Mutations at the interface of a nanobody and a resolvase-like protein

The starting design is a nanobody modelled against a resolvase-like protein from Amycolatopsis. Its binding loops (CDRs) and part of its framework lie across a strand, a loop and a helix of the target.

Target sequence: MADNSYPDLCDLRDRLATLPLPKLAASKPPAVYGYVRTAVFDMAYADGCTDLLRDWSQREGWRLGGVFRDLGVLGSVLERPGFTGLLDVLRLPDSTAALVLTNRHLSDSNSVAAHLTQTIRRTGATLRVLADVIEANGVCEP

Starting nanobody: QVQLQESGGGLVQAGGSLRLSCAASGSISSDDIMGWYRQAPGKQREFVAISHGGSTIEAGSVKGRFTISRDNAKNTVYLQMNSLEPEDTAVYYCNVVKGYNRYWGQGTQVTVSA

Folding the sequences together gives this model.
């Protein structure tokens, strides 16, 4: 894992390690595709997000076909080059899901994030959110 | 504005190879998408491959036979097509996604004869 410069990524990585043990990949697993959006253009942060999406996919036994990125793009912006590319590959017959670390990668606005989620679903793919999976598995309550 | 100039299409026998090139004008960063789509007669345009953020993604139907590569200094994307099959016959389009805009080339015909 990268350095301590990104506490949110370090936290997600630590919590990823607490999920149930890794699953075995299917002989021909369907493809998943990651998505990263940051409001500030920060390549090191984006690389860290990509690494964590890769680690999550490996742990789940999914085939990560690629990661699309929109760096320096505000959450209020609907039309994004990385997101456009994501939609294109989600329409492929072997694709299953889009992956994000948190819903903030879609948008800080709940209504915009919901809109982008529905756009993903219209391709036939699902959206998987690492933060939601972690929360649903309820490691501990304070 | 981005303008795209494609080259490298043509007629080839099954089992043969072709290399497509697409040069983009204007300012293109490595995080902008450059890629290839194709459209066979009577079919919808389909994804072939893209280069984005130093990574490549190739459609399952061409993986292992087609390889996308990119030269950011020249704003050029390449598609190396090996082991060509008649089913690969299509017009191949270069595509760039930059900002809010998607740009398409004019297309180059690839014809694979038995």
């Amino acid at each position: 894992m990268a350095d301590n410069s990104y506490p949110d990524l370090c936290d997600l990585r630590d919590r990823l390690a607490t999920l149930p043990l890794p699953k075995l990949a299917a002989s021909k697993p369907p493809a998943v595709y990651g998505y990263v959006r940051t409001a500030v253009f920060d390549m090191a942060y984006a690389d860290g997000c990509t690494d964590l999406l890769r680690d999550w996919s490996q742990r789940e036994g999914w085939r990560l076909g690629g990661v699309f990125r929109d760096l320096g793009v505000l959450g209020s912006v609907l039309e994004r080059p990385g997101f456009t590319g994501l939609l294109d590959v989600l329409r492929l017959p072997d694709s299953t899901a889009a992956l994000v670390l948190t819903n903030r990668h879609l948008s800080d606005s709940n209504s915009v994030a919901a809109h982008l989620t529905q756009t993903i679903r219209r391709t036939g793919a699902t959206l998987r959110v690492l933060a939601d999976v972690i929360e649903a598995n309820g490691v501990c309550e304070p | 504005q981005v303008q795209l100039q494609e080259s490298g299409g043509g007629l080839v026998q099954a089992g043969g190879s072709l290399r497509l090139s697409c040069a983009a004008s204007g300012s293109i960063s490595s995080d902008d998408i450059m890629g290839w789509y194709r459209q066979a007669p009577g079919k919808q345009r389909e994804f072939v491959a893209i280069s984005h953020g130093g990574s490549t993604i190739e459609a399952g139907s061409v993986k292992g036979r087609f390889t996308i590569s990119r030269d950011n200094a020249k704003n050029t994307v390449y598609l190396q097509m090996n082991s060509l099959e008649p089913e690969d016959t299509a017009v191949y389009y270069c595509n760039v996604v930059k900002g809010y805009n998607r740009y398409w080339g004019q297309g180059t015909q690839v014809t694979v004869s038995a």

Residues are numbered sequentially along each chain, without an antibody scheme. In CDR2, I50, H52 and I57 gather around F68 on the target strand. I33 of CDR1 and V97 of CDR3 meet target P81 at the start of the helix, while binder Y100 rests against target E79 in the preceding loop. Further along, target D88 takes a hydrogen bond from framework Y37 and forms a salt bridge with binder R102. Framework F47 covers target V89 and L92, and framework K63 lies near the like-charged target R63.

All structures here are computed rather than measured, and the effect of each mutation is inferred from how a predictive model rates the interface.

1. I57V in CDR2 makes predicted binding weaker. The isoleucine lies against target G66 and F68, and valine is shorter by a methyl group. Poorer packing is a possible cause, but the variant cannot be placed reliably enough to tell. The starting sequence remains the working design.

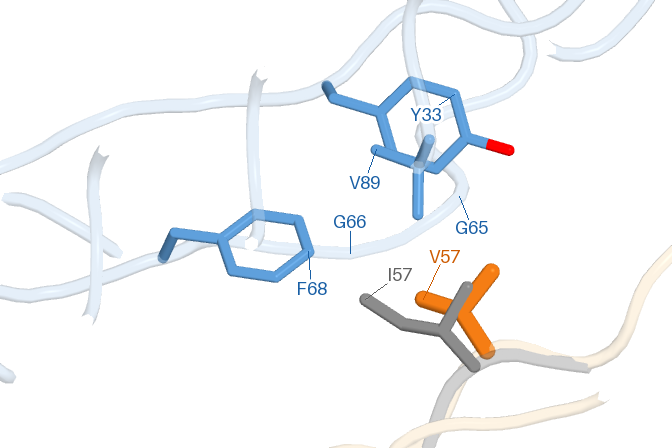
I57V overlaid on the earlier pose, with the old side chain gray, the new one orange, and target residues including G66 and F68 blue. In every panel, a dashed line is a polar contact in that particular model; the description keeps to bonds found in a majority of the models.

2. I50L, I57M and R102N together are expected to reduce affinity greatly. The CDR2 mutations reshape the hydrophobic cover of target F68, while R102N removes the charge that pairs with target D88. Either change could matter, and no dependable pose emerges to distinguish them.

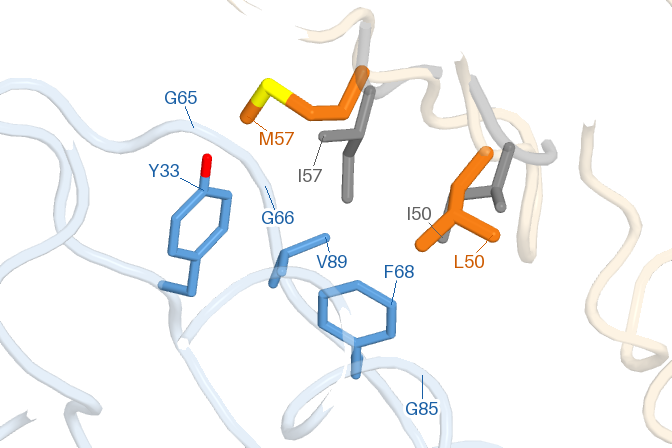
I57M and I50L overlaid on the earlier pose, near target Y33, F68 and V89.

3. With I33N, I57V and N101Q, predicted binding is stronger. Binder N33 replaces nonpolar packing on target P81 with a hydrogen bond to its backbone, and binder V57 nestles among target Y33, F68 and V89. CDR3 position 101 has no lasting contact before or after. Elsewhere, binder F47 reaches target D88, and binder S55 hydrogen-bonds to the backbone of target V67. Since I57V alone is unfavorable, N33 is a plausible contributor, although its effect is not isolated. This becomes the working design.

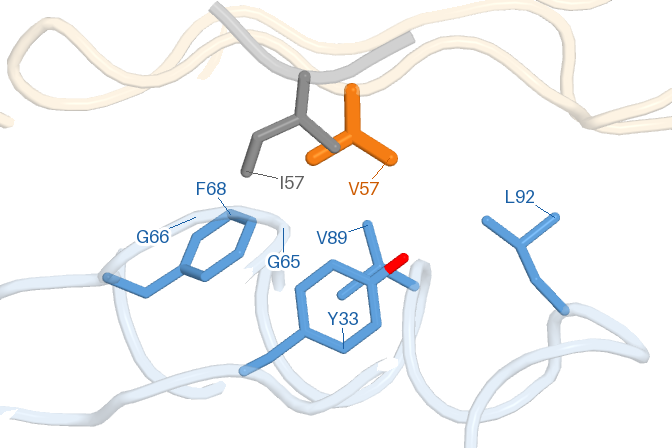
I57V among target Y33, F68, V89 and L92.

4. N33W, G53D and G99Q are predicted to be very harmful. Tryptophan replaces the small amide that bonds to target P81. The glycines, which only graze target R69 from CDR2 and target R80 and P81 from CDR3, both acquire side chains. Crowding is a reasonable guess, but the complex is too uncertain to show it.

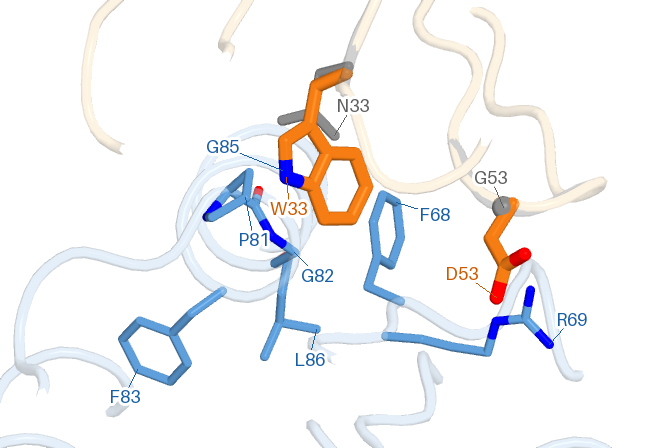
N33W and G53D overlaid on the earlier pose, near target F68, R69 and P81.

5. Combining N33Q, H52R and T56R gives much weaker predicted binding. In the working design, H52 leans on target F68 and hydrogen-bonds to the backbone of target R69, while T56 just brushes target G65. Longer side chains at binder positions 33 and 52 may overshoot their backbone partners, though no reliable arrangement is found.

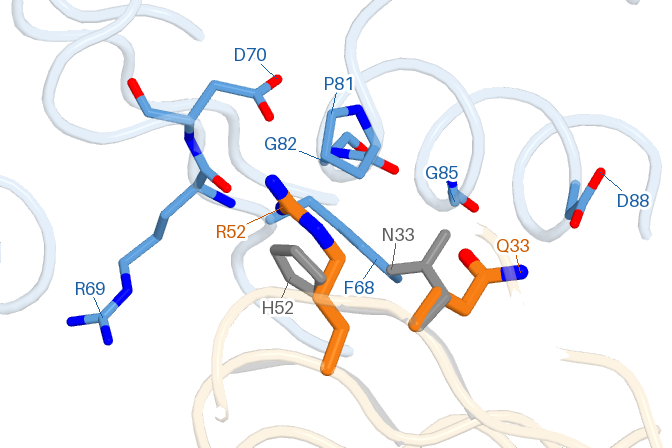
H52R and N33Q overlaid on the earlier pose, near target F68, R69 and P81.

6. G53P, V57F and Y100T are expected to reduce affinity sharply. Proline constrains CDR2, phenylalanine puts a ring where valine fits among target Y33, F68 and V89, and threonine removes the ring resting on target E79. With the binding mode unresolved, the loss cannot be assigned to any one mutation.

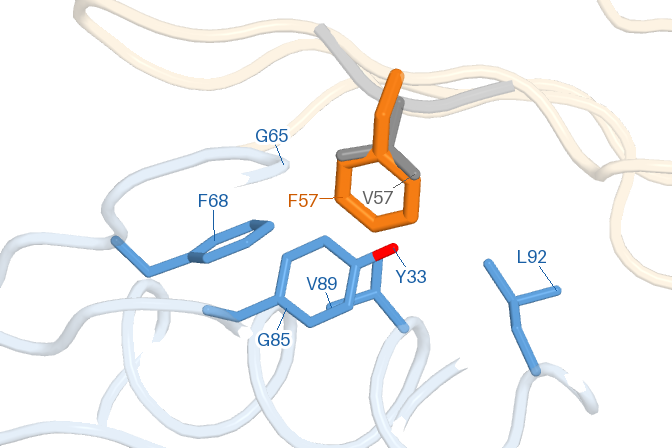
V57F overlaid on the earlier pose, among target Y33, F68 and V89.

7. D31E, N33D and S55R leave predicted binding far weaker, with no trustworthy pose. Binder D31 has only glancing contact with target F41, L71 and P81, whereas binder N33 and S55 hydrogen-bond to the target backbone at P81 and V67. Replacing these small neutral groups with charged ones probably disturbs those bonds.

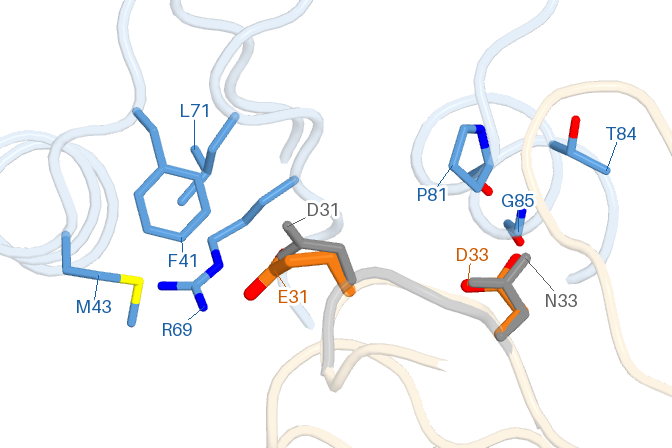
N33D and D31E overlaid on the earlier pose, near target R69, L71 and P81.

8. G54D in CDR2 is expected to enhance affinity. Neither glycine nor aspartate makes a persistent contact with the target, so direct contacts do not explain the gain. An effect on loop shape or longer-range electrostatics is conceivable. The mutation joins I33N, I57V and N101Q in the working design.

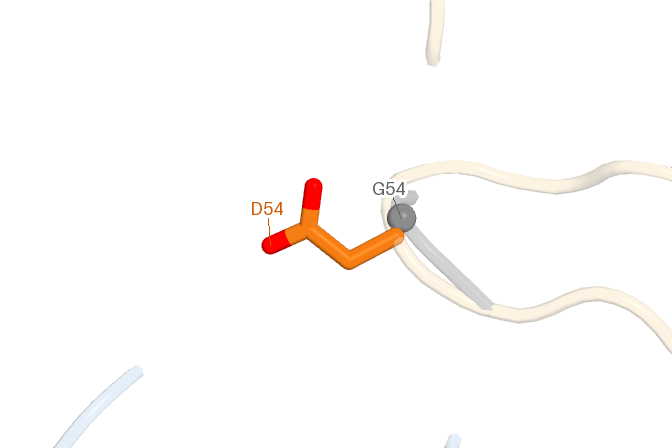
G54D, with no target residue near enough to be drawn.

9. D32K, I50W and S55T are predicted to be strongly harmful. The charge reversal in CDR1 gives up a faint contact with target P81. Binder W50 still meets target F68, and binder T55 keeps serine's contacts with target G66 and V67 while also reaching F68. The contacts thus change little and leave the loss unexplained, although added bulk or altered charge may contribute.

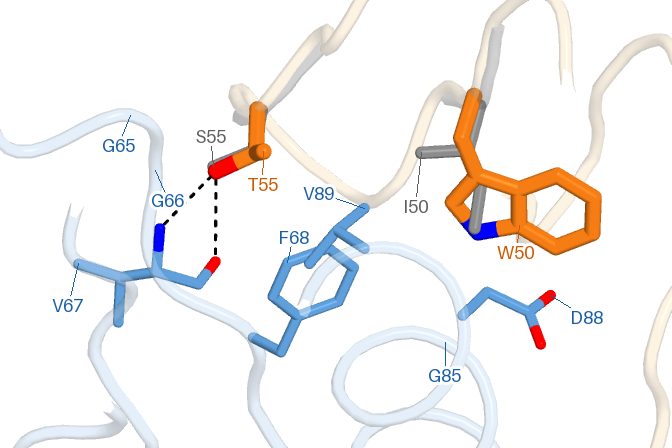
S55T and I50W beside target G66, V67 and F68.

10. G99L in CDR3 weakens predicted binding. Where glycine skims target E79, R80 and P81, leucine reaches a hydrophobic patch at target V73 and V77. Binder Y100 moves from target E79 to V77, binder I50 gains contact with target G85, and binder N33 trades its hydrogen bond to target P81 for simple packing. The new hydrophobic contact seems to cost more in rearrangement than it returns.

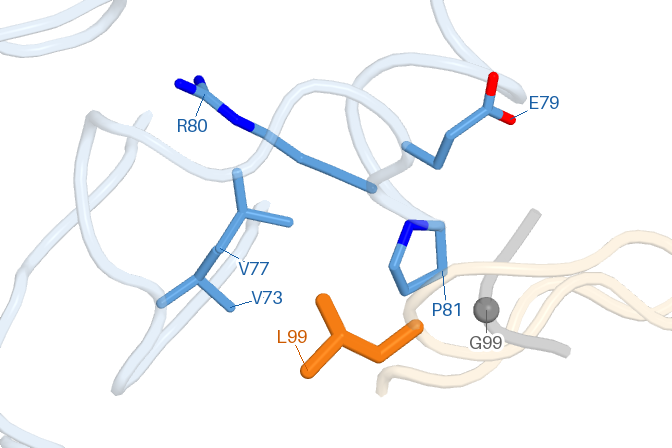
G99L near target V73, V77, E79 and P81.

11. G99E leaves predicted binding about the same. Glutamate finds no regular partner on the target and presumably faces solvent. The comparison with leucine suggests that a side chain is tolerated here if it leaves neighboring contacts undisturbed. The working design keeps glycine.

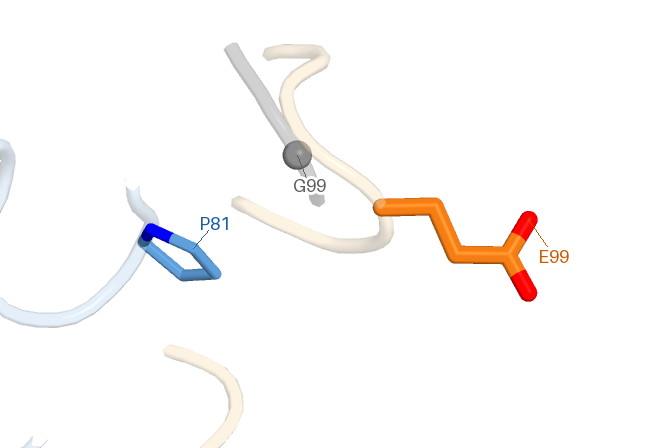
G99E near target P81.

12. V97Y in CDR3 is expected to reduce affinity. Valine fits against both P81 and T84 of the target helix, whereas tyrosine retains only T84. The long aromatic side chain appears less suited to this surface than a compact, branched one.

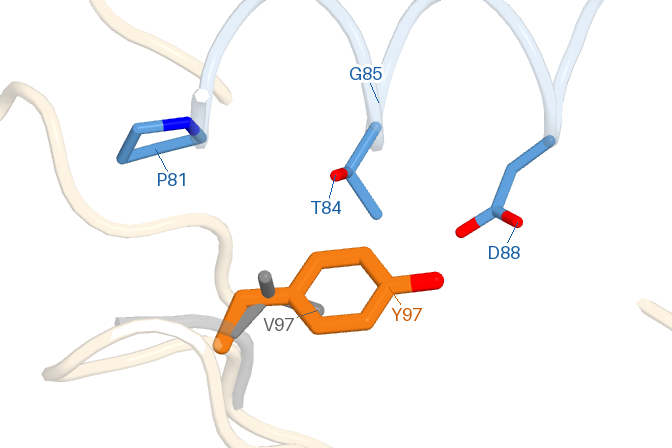
V97Y beside target P81, T84, G85 and D88.

13. V97W makes predicted binding much weaker. Tryptophan touches target P81 and T84 just as valine does, so a lost partner is not the explanation. Taken with the tyrosine result, this suggests a size limit, with the larger ring harder to accommodate. Valine stays.

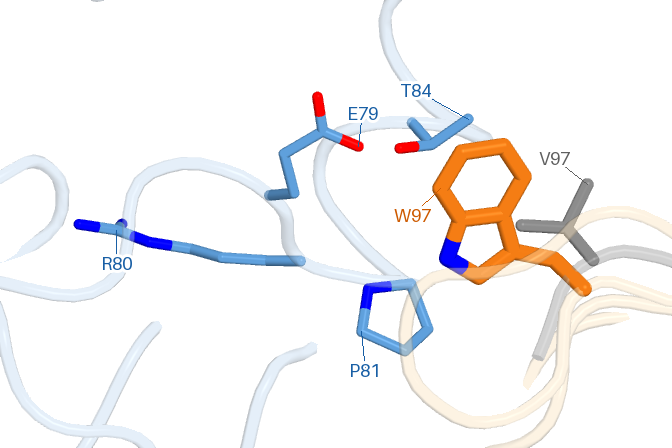
V97W beside target E79, R80, P81 and T84.

14. D31T, G99I and Y100K are predicted to be harmful. Binder D31 forms a salt bridge with target R69 in the current working design, and threonine gives this up for a light touch on target P81. Binder I99 contacts target V73, V77 and P81, while binder K100 makes a main-chain hydrogen bond with the backbone of target E79. Binder I50 and H52 gain contact with target G85 and G82, respectively. As with G99L, however, binder N33 slips from hydrogen bonding to packing, and the lost polar interactions may outweigh the additions.

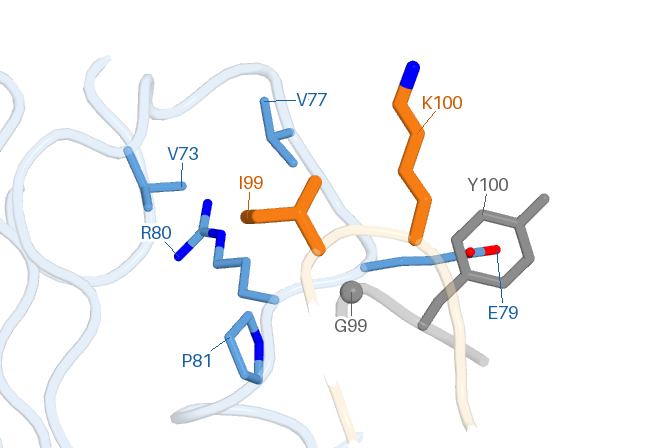
G99I and Y100K near target V73, V77, E79 and P81.

15. N33D alone is expected to reduce affinity severely, and the nanobody can no longer be placed with confidence. Aspartate has nearly the shape of asparagine but lacks its hydrogen-bond donor. The backbone of target P81, a proline, can only accept a hydrogen bond, so a carboxylate would probably face its carbonyl oxygen unsatisfied. This mutation could be enough to account for design 7.

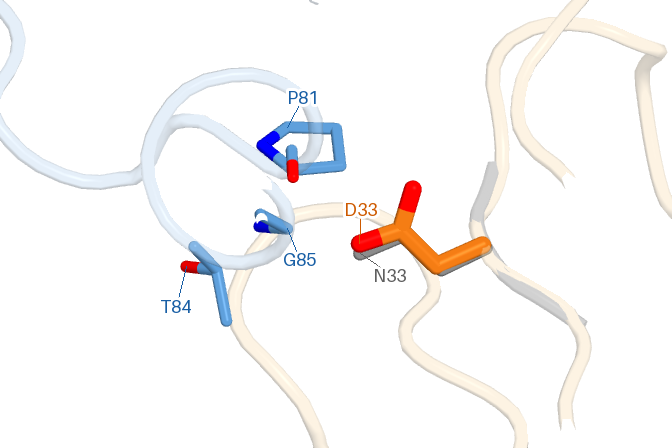
N33D overlaid on the earlier pose, near target P81, T84 and G85.

16. Y100F in CDR3 is predicted to be harmless, with no clear gain. The ring still lies against target E79 and also touches target L78, which suggests that the hydroxyl contributes little. The working design retains tyrosine.

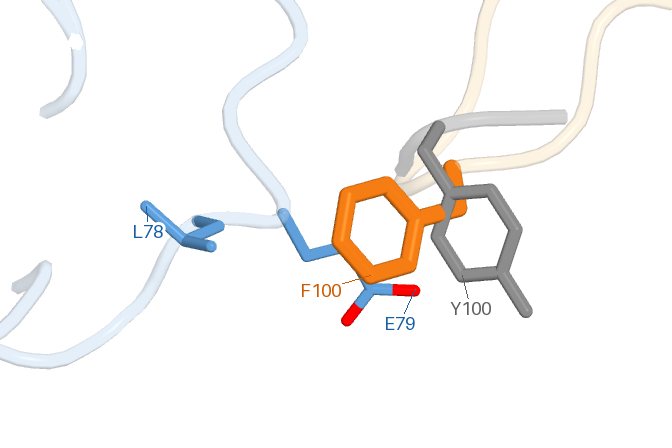
Y100F against target L78 and E79.

17. With N33V, D54G and Q101N, predicted binding is far weaker. Valine rests on target P81, but its side chain cannot hydrogen-bond, and a new contact between binder I50 and target G85 does not compensate. Binder positions 54 and 101 revert to their starting residues, still without stable contacts. Because D54G undoes a favorable mutation, the loss cannot be attributed to N33V alone.

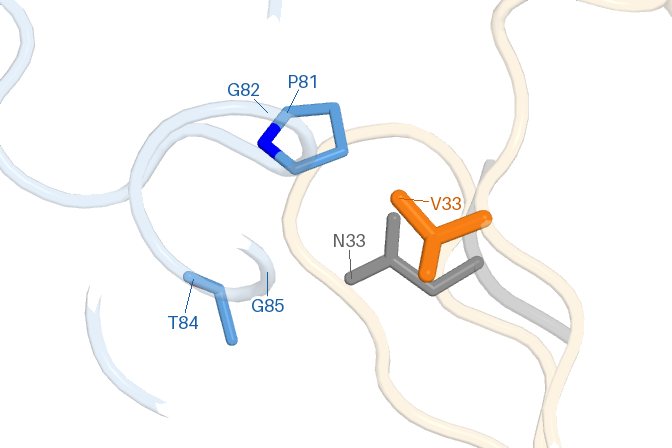
N33V beside target P81, G82, T84 and G85.

The best design overall is design 8, which carries I33N, G54D, I57V and N101Q. Its interface is modelled with confidence, and its predicted binding is far stronger than that of the starting design.

Final nanobody: QVQLQESGGGLVQAGGSLRLSCAASGSISSDDNMGWYRQAPGKQREFVAISHGDSTVEAGSVKGRFTISRDNAKNTVYLQMNSLEPEDTAVYYCNVVKGYQRYWGQGTQVTVSA

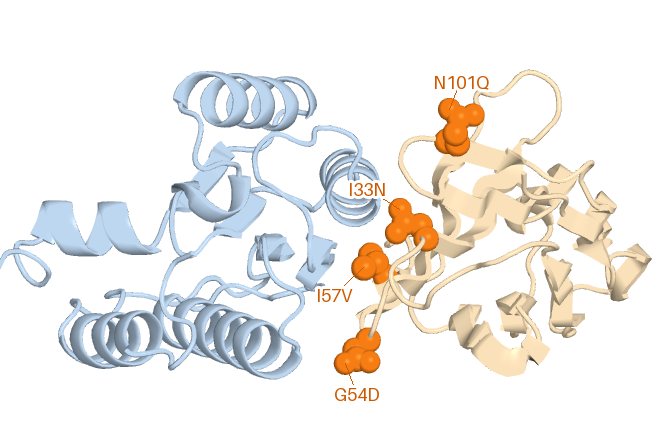
The final complex, with the target pale blue, the binder pale orange and the side chains that differ from the start as orange spheres.

The predictions favor a binder that meets this target's exposed backbone with compact polar side chains: N33 at target P81, H52 at target R69 and S55 at target V67. The evidence is clearest at position 33, which appears to need a small, neutral hydrogen-bond donor. Binder F47, I50 and V57 cover the hydrophobic surface formed by target Y33, F68, V89 and L92. A compact valine suits binder position 97, and either tyrosine or phenylalanine serves at 100. The favored design also pairs binder Y37 and R102 with target D88, and binder D31 with target R69, although none of these is tested alone. Aspartate is preferred to glycine at binder position 54 despite having no steady partner.

The predictions disfavor aspartate at binder position 33, large aromatic rings at 97, and hydrophobic side chains at 99 that reach target V73 and V77 at the apparent expense of the hydrogen bond from binder N33. Combinations that put bulkier residues around target F68 also fare poorly. On this surface, preserving the backbone hydrogen bonds is expected to matter more than adding contact area.